The target is D,D-heptose 1,7-bisphosphate phosphatase from Acidobacteriota.

Target sequence: MNTGNFTDNPKSRAIFLDRDGTLIEEVNFLSRVADLRFFPFTIQAINLLKNSGFLIIVLTNQSGIGRKIFEEKAMHEIHAEIQYRLRDKIDAFYFCPHPPDENCACRKPSLAMIETACADFTIDLENSWMIGDKAIDVETGFNAGTKTALVLTGYGQKDVAKLQKKPDLIAENLLEAVKTITNYEQIRHSNS

Starting minibinder: MRDERRRRRFREFWDEFRERAERAGLDIRGSRFKRPVYRVYRRISDPGVDLEEEARRVVEELLR

Predicted starting complex, target first:
């Protein structure tokens, strides 16, 4: 092993995933577990991704922290509950706490959160996907060199019109996106 | 409610963990700490769980 020759280490494909409106229902400034709502398909979608060998990395803009609507530890409680329901299948959470008008370095569509994930994991970006319900999610994926998917849950229906470039995939929801990405159709045809 | 007790206890645990981790020089901005920390959440509603001891144990785990 040598520190200058990491090209021999296998790279992992990742799903970079928005939280609100994509993984979980959009609640606007979610700060309480009592308000946390999974979609009916959230667990199935995450299971399919893990079974296909993806790292699952959540990237979320959480301006409610910087606006002082809720504390950072409230967000960690939410993420702990998500992991509890998903049996620890999310590999990492990254967040930006800043309001949009603060001109920070970490808020999507900035690549800072993805760059941090690449420092933490050995990621094959070219074969990874960014999935989200907002045009900024698609833009982030394009800028990072991932494949991109827009889901029509959350803000996705509205944001289709804001897309500057066509994403690789537009899907009704996270489960439909994941089925396409993982070729789940073969399993469903066997009457699973 | 049980959700309110879990919320209050997790937030107390977080404060204790953060203070100990910072004193120990752990980088709590990365992703490493989150899994062991989030696992405590599963047991945090149990009044027999000592929050200070859990914070110490998690920090010790992360230092290994």
């Amino acid at each position: 092993m040598n520190t200058g020759n990491f090209t021999d280490n296998p790279k992992s494909r990742a799903i970079f995933l928005d939280r609100d409106g994509t993984l979980i229902e959009e609640v606007n400034f979610l700060s309480r577990v009592a308000d946390l709502r999974f979609f009916p398909f959230t667990i199935q979608a995450i299971n399919l991704l893990k079974n296909s060998g993806f790292l699952i990395i959540v990237l979320t803009n959480q301006s409610g922290i910087g606006r002082k609507i809720f504390e950072e530890k409230a967000m960690h409680e939410i993420h702990a509950e998500i992991q509890y329901r998903l049996r620890d299948k999310i590999d990492a959470f990254y967040f930006c706490p800043h309001p949009p008008d603060e001109n920070c370095a970490c808020r999507k569509p900035s690549l800072a959160m993805i760059e941090t994930a690449c420092a933490d994991f050995t990621i094959d970006l070219e074969n990874s996907w960014m999935i989200g319900d907002k045009a900024i999610d698609v833009e982030t994926g394009f800028n990072a060199g991932t494949k991109t998917a827009l889901v029509l849950t959350g803000y996705g229906q509205k944001d289709v019109a804001k897309l500057q470039k066509k994403p690789d995939l537009i899907a009704e929801n996270l489960l439909e996106a994941v089925k396409t990405i993982t070729n789940y159709e073969q399993i469903r045809h066997s009457n699973s | 409610m049980r959700d309110e007790r879990r919320r209050r206890r997790f937030r107390e645990f977080w404060d204790e963990f953060r203070e100990r981790a910072e004193r120990a020089g752990l980088d709590i901005r990365g992703s490493r700490f989150k899994r062991p920390v989030y696992r405590v959440y599963r047991r945090i509603s149990d009044p027999g769980v000592d929050l200070e001891e859990e914070a110490r144990r998690v920090v010790e785990e992360l230092l290994r």

All structures and binding effects described here came from computational prediction, and none was measured in a laboratory.

## Design 1: W14E + R35K

With W14E + R35K, computed binding went down sharply from the starting design. W14, on the binder's first helix, had rested against the target's K73 and H76, which glutamate only grazed. The binder's nearby F10 and R11 lost packing too. On the second helix, K35 kept arginine's hydrogen bond to the target's D88 backbone and its salt bridge to D91, but gave up the salt bridge and packing with D88. Either mutation could have contributed, and the starting sequence remained the working design.

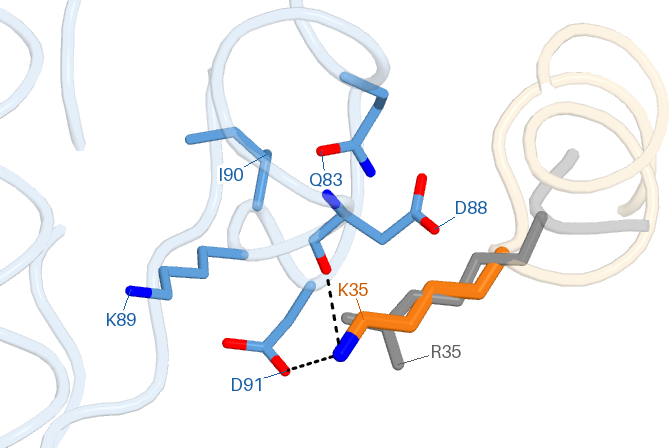
R35K near target residues D88 and D91, with the old side chain in gray, the new one in orange and the target's residues in blue. Dashes in these pictures mark polar contacts in a single prediction; only those that persist from model to model count as bonds in the text.

## Design 2: W14N + D15E

The modelled interaction became much weaker with W14N + D15E. Both original first-helix residues had touched the target's K73, with D15 also forming a salt bridge to it. The variant could not be placed reliably, so its contacts are unknown. Since D15E preserved the negative charge, losing the large aromatic ring seems the likelier cause, though this pair did not separate the two.

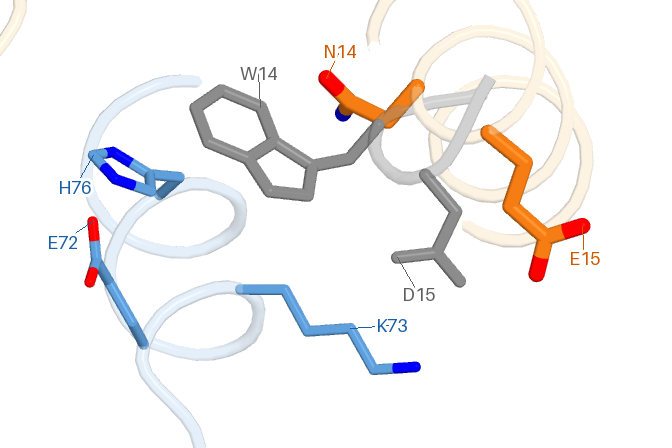
W14N + D15E beside the target's E72, K73 and H76.

## Design 3: F10L + Y38F

F10L + Y38F underperformed the working design in silico by a wide margin. From their separate helices, the binder's F10 and Y38 had converged on the target's H76 and A80. F10 also reached target E77, while Y38 lay against H79 and F93 and hydrogen-bonded to H76. No dependable arrangement emerged for the variant. Both swaps look conservative, but one removed a ring and the other a hydroxyl, and either feature may have mattered to the fit.

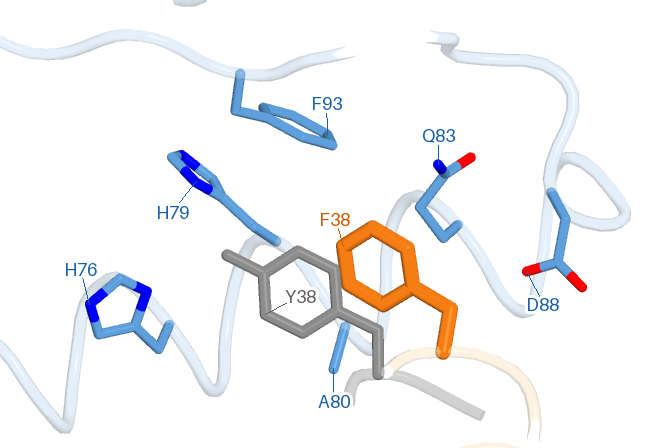
Y38F among target residues including H76, H79, A80 and F93.

## Design 4: W14S

On its own, W14S was predicted to impair binding severely. Serine made no lasting contact where tryptophan had covered the target's K73 and H76. The binder shifted, its F10 losing contact with target H76 and its R11 no longer packing against K73 and A74. New contacts, including a salt bridge from binder R32 to target D120, did not compensate. This suggests that tryptophan's bulk also helped seat its neighbours.

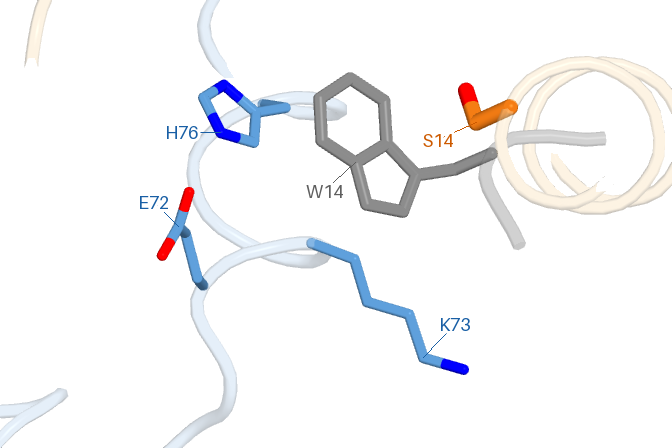
W14S with the target's E72, K73 and H76.

## Design 5: R35L

R35L left computed binding essentially unchanged. On the second helix, arginine's salt bridges to the target's D88 and D91 and its backbone hydrogen bond gave way to leucine resting against D91. The binder's R39 also lost its bridge to target D88, while its R6 and R7 picked up packing with target Y84 and V33. Those gains may have offset the losses, or the bridges may have been worth little, as is common where water competes for charged groups. The mutation was not kept.

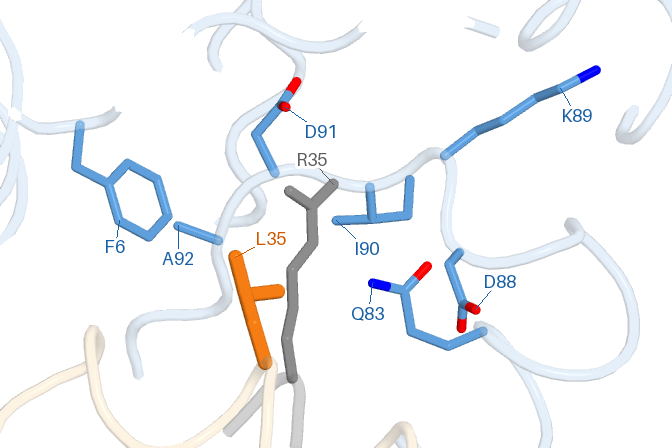
R35L alongside the target stretch from D88 to A92.

## Design 6: L51P

L51P made no appreciable difference to the modelled interaction. Position 51 lies on the binder's third helix, where neither leucine nor proline held a contact with the target. Proline can disrupt a helix, but any such cost did not show in this result. The working design stayed as it was.

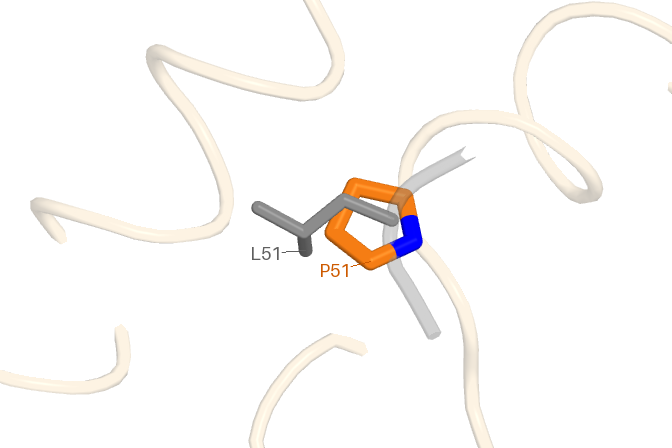
L51P, with no target residue near enough to be drawn.

## Design 7: R7H

Computed binding went up with R7H. On the first helix, arginine had simply leaned against the target's E77, whereas histidine kept that packing and added a hydrogen bond. The shorter, stiffer side chain may have presented a donor at a better distance from the carboxylate.

Other contacts moved as well. The binder's F33 and Y38 gained packing with target H76 and Q83, respectively, while its R11 lost a salt bridge to E77 and came close to the like charge of K73. The new hydrogen bond may therefore be only part of the explanation. R7H was carried into the working design.

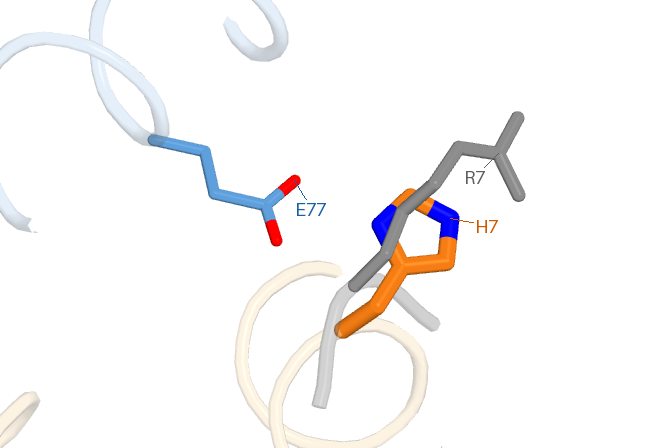
R7H next to the target's E77.

## Design 8: K34F

Added to the R7H design, K34F was expected to hurt binding greatly. The second-helix lysine had lain against the target's F93, and with phenylalanine the prediction gave no trustworthy placement. Pairing aromatic rings can look attractive, but a rigid ring may not have fitted where a flexible lysine did.

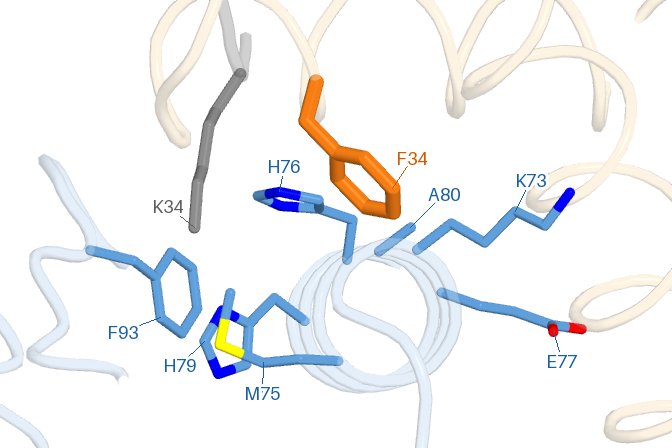
K34F laid onto the earlier design's pose, near the target's H76, H79 and F93.

## Design 9: H7N + R42V

H7N + R42V made the modelled interaction far weaker. In the working design, H7 hydrogen-bonded to the target's E77, and R42 on the second helix touched target Y84 and formed a salt bridge with D88. The variant's position was too uncertain to assign contacts. Asparagine lacks histidine's ring, and valine has neither arginine's reach nor its charge, so either could have been responsible.

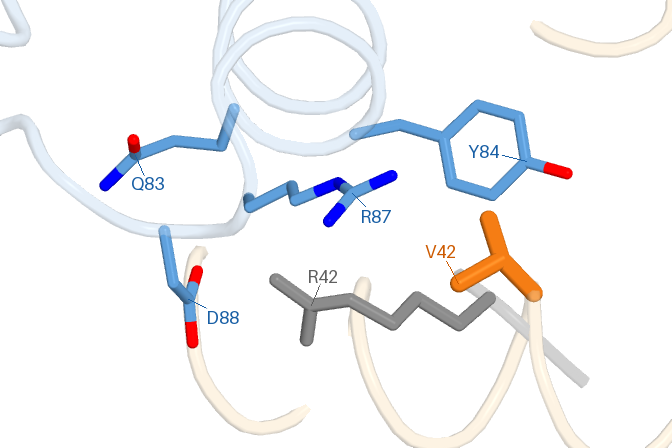
R42V superimposed on the earlier design's pose, with target residues Q83, Y84, R87 and D88.

## Design 10: W14H

W14H underperformed the working design in silico. Histidine still met the target's H76 but no longer covered K73, and the binder's S31 lost its hydrogen bonds to target Y94 and D120. The setback was milder than serine's had been on the starting design, consistent with a small aromatic ring doing part of tryptophan's job.

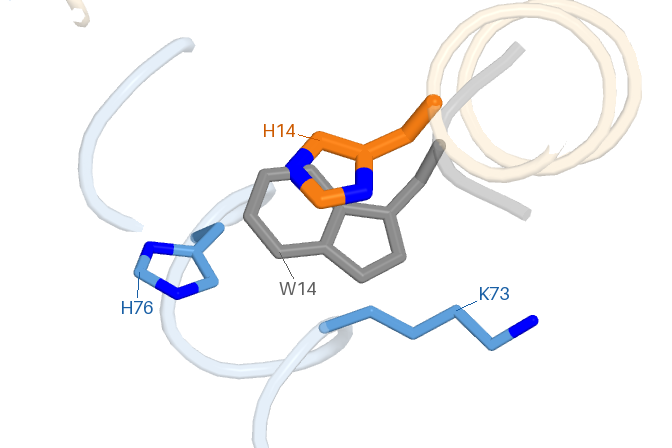
W14H beside the target's K73 and H76.

## Design 11: Y41H

Y41H was predicted to impair binding. Tyrosine on the second helix had spanned the target's A80, E81 and Y84. Histidine retained the A80 contact and the hydrogen bond to E81, but lost the packing against E81 and Y84. Despite some gains elsewhere, the hydrogen bond apparently was not enough without tyrosine's broader surface.

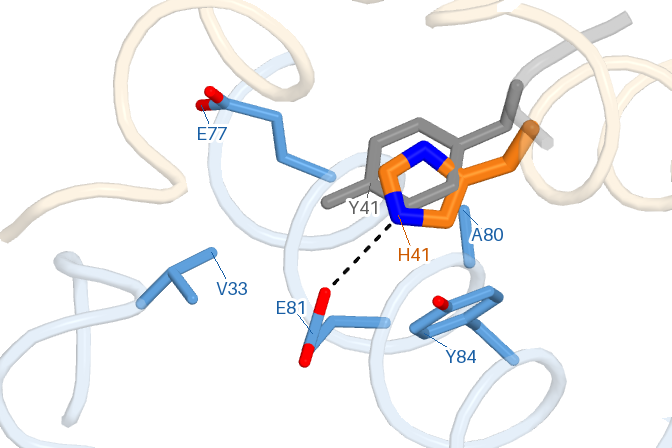
Y41H with target residues including A80, E81 and Y84.

## Design 12: W14E

Computed binding dropped steeply when W14E was the only change to the working design. Tryptophan had covered the target's K73 and H76, and its replacement left no reliable model of the complex. A glutamate near that lysine might promise a salt bridge, but charge seems to have been no substitute for a large ring. This mutation could thus have accounted for much of the loss in design 1.

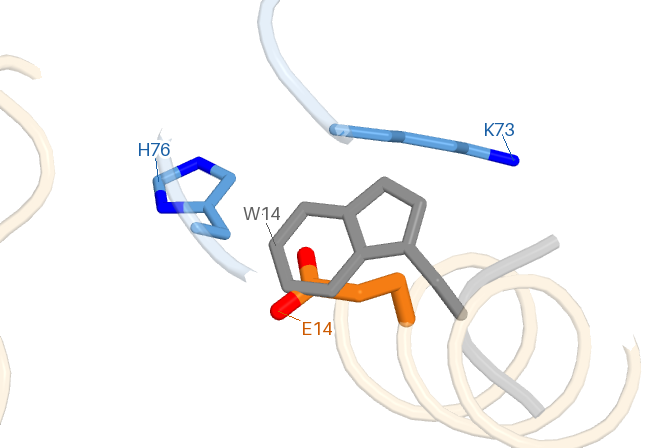
W14E near target residues K73 and H76.

## Design 13: D15G

The modelled interaction got weaker with D15G. Aspartate's salt bridge to the target's K73 disappeared, and glycine offered no steady contact in return. The binder also shifted, losing its S31 hydrogen bonds and its F33 contact with target H76. Both the missing charge and glycine's tendency to loosen a helix are plausible causes.

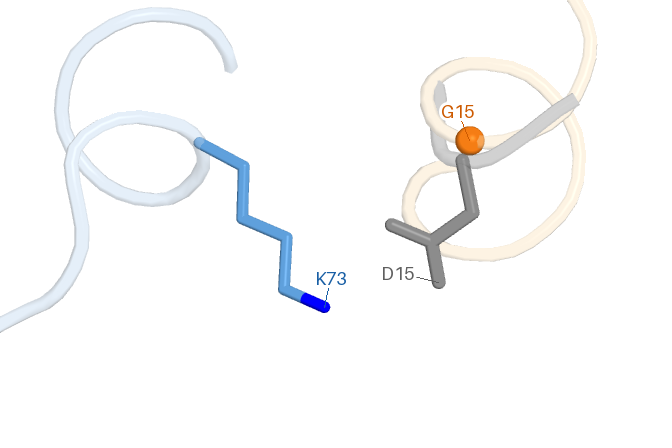
D15G and the target's K73.

## Design 14: Y41R + R42M

Y41R + R42M was expected to hurt binding substantially. Both original second-helix residues had pressed against the target's Y84, with Y41 hydrogen-bonded to target E81 and R42 paired with D88. No convincing placement was found for the variant. Losing the ring may have mattered, in line with design 11, but that effect cannot be separated from the change at position 42. The working design still carried only R7H.

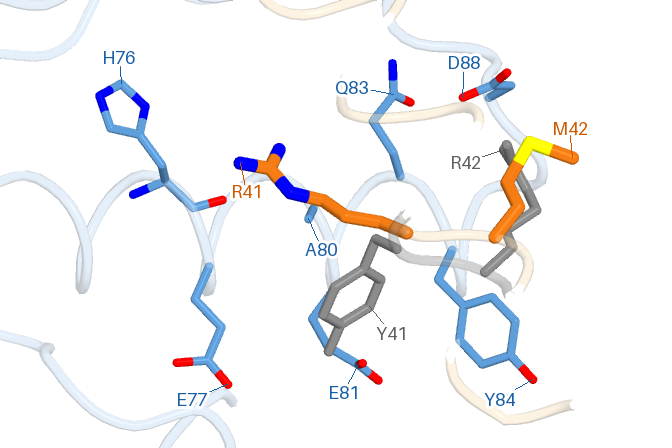
Y41R + R42M overlaid on the earlier design's pose, near the target's A80, E81, Y84 and D88.

## Design 15: S31A + K34L

S31A + K34L outperformed the working design in silico. On the second helix, serine had hydrogen-bonded to the target's Y94 and D120. Alanine gave up those bonds but nestled against F93 as well as Y94. Leucine at 34 lost lysine's contact with target F93 and only brushed H76.

Elsewhere, the binder's F10 regained target A80 and its Y38 regained the hydrogen bond to H76, although its R42 lost the bridge to D88. A small nonpolar side chain may suit the aromatic patch better than serine did, but neither mutation was tested alone. Both were kept.

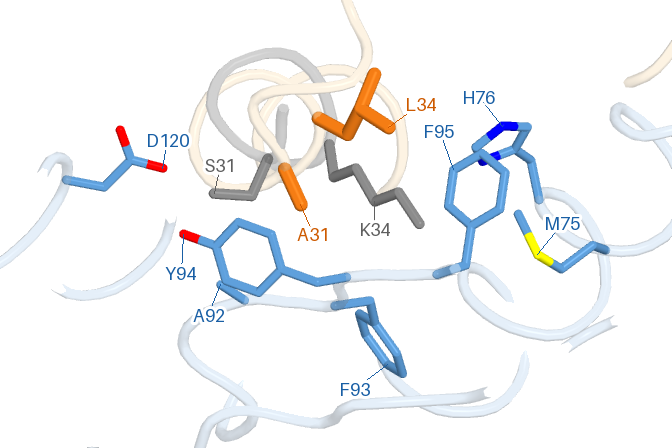
S31A + K34L among target residues including H76, F93, Y94 and D120.

## What this target wants

The best design overall was R7H + S31A + K34L, with a confidently modelled interface and far stronger computed binding than the start.

Final sequence: MRDERRHRRFREFWDEFRERAERAGLDIRGARFLRPVYRVYRRISDPGVDLEEEARRVVEELLR

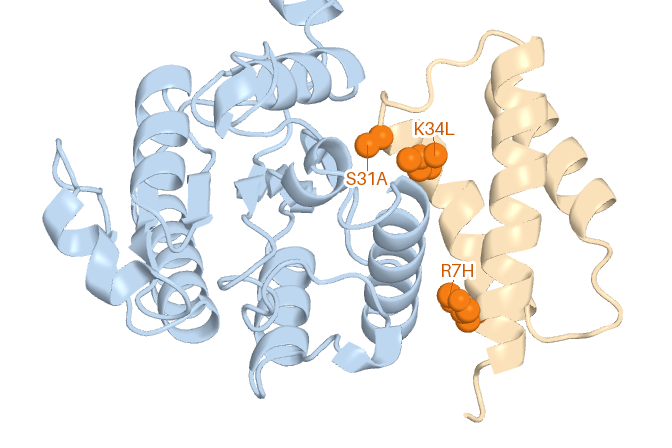
The whole final complex, with the target in pale blue, the binder in pale orange and the side chains that differ from the start as orange spheres.

The predictions favor two binder helices laying aromatic side chains along the target helix that carries K73, H76, A80 and Y84. Tryptophan at binder position 14 has the firmest support, since every design that replaced it fared worse. Tyrosine is preferred over histidine at 41, and F10 and Y38 are worth retaining, though they were changed only together.

Around that core, the predictions favor histidine at 7 to hydrogen-bond with target E77 and aspartate at 15 to pair with target K73. They also favor alanine at 31, against the target's F93 and Y94, in combination with leucine at 34. Arginine at 42, against target Y84, is the cautious choice, although its contribution was never isolated. Binder position 35 tolerated leucine despite its lost salt bridges, and position 51 tolerated proline.

The changes to avoid, on this computed evidence, are smaller or polar replacements in the aromatic core, glycine at 15 and phenylalanine at 34.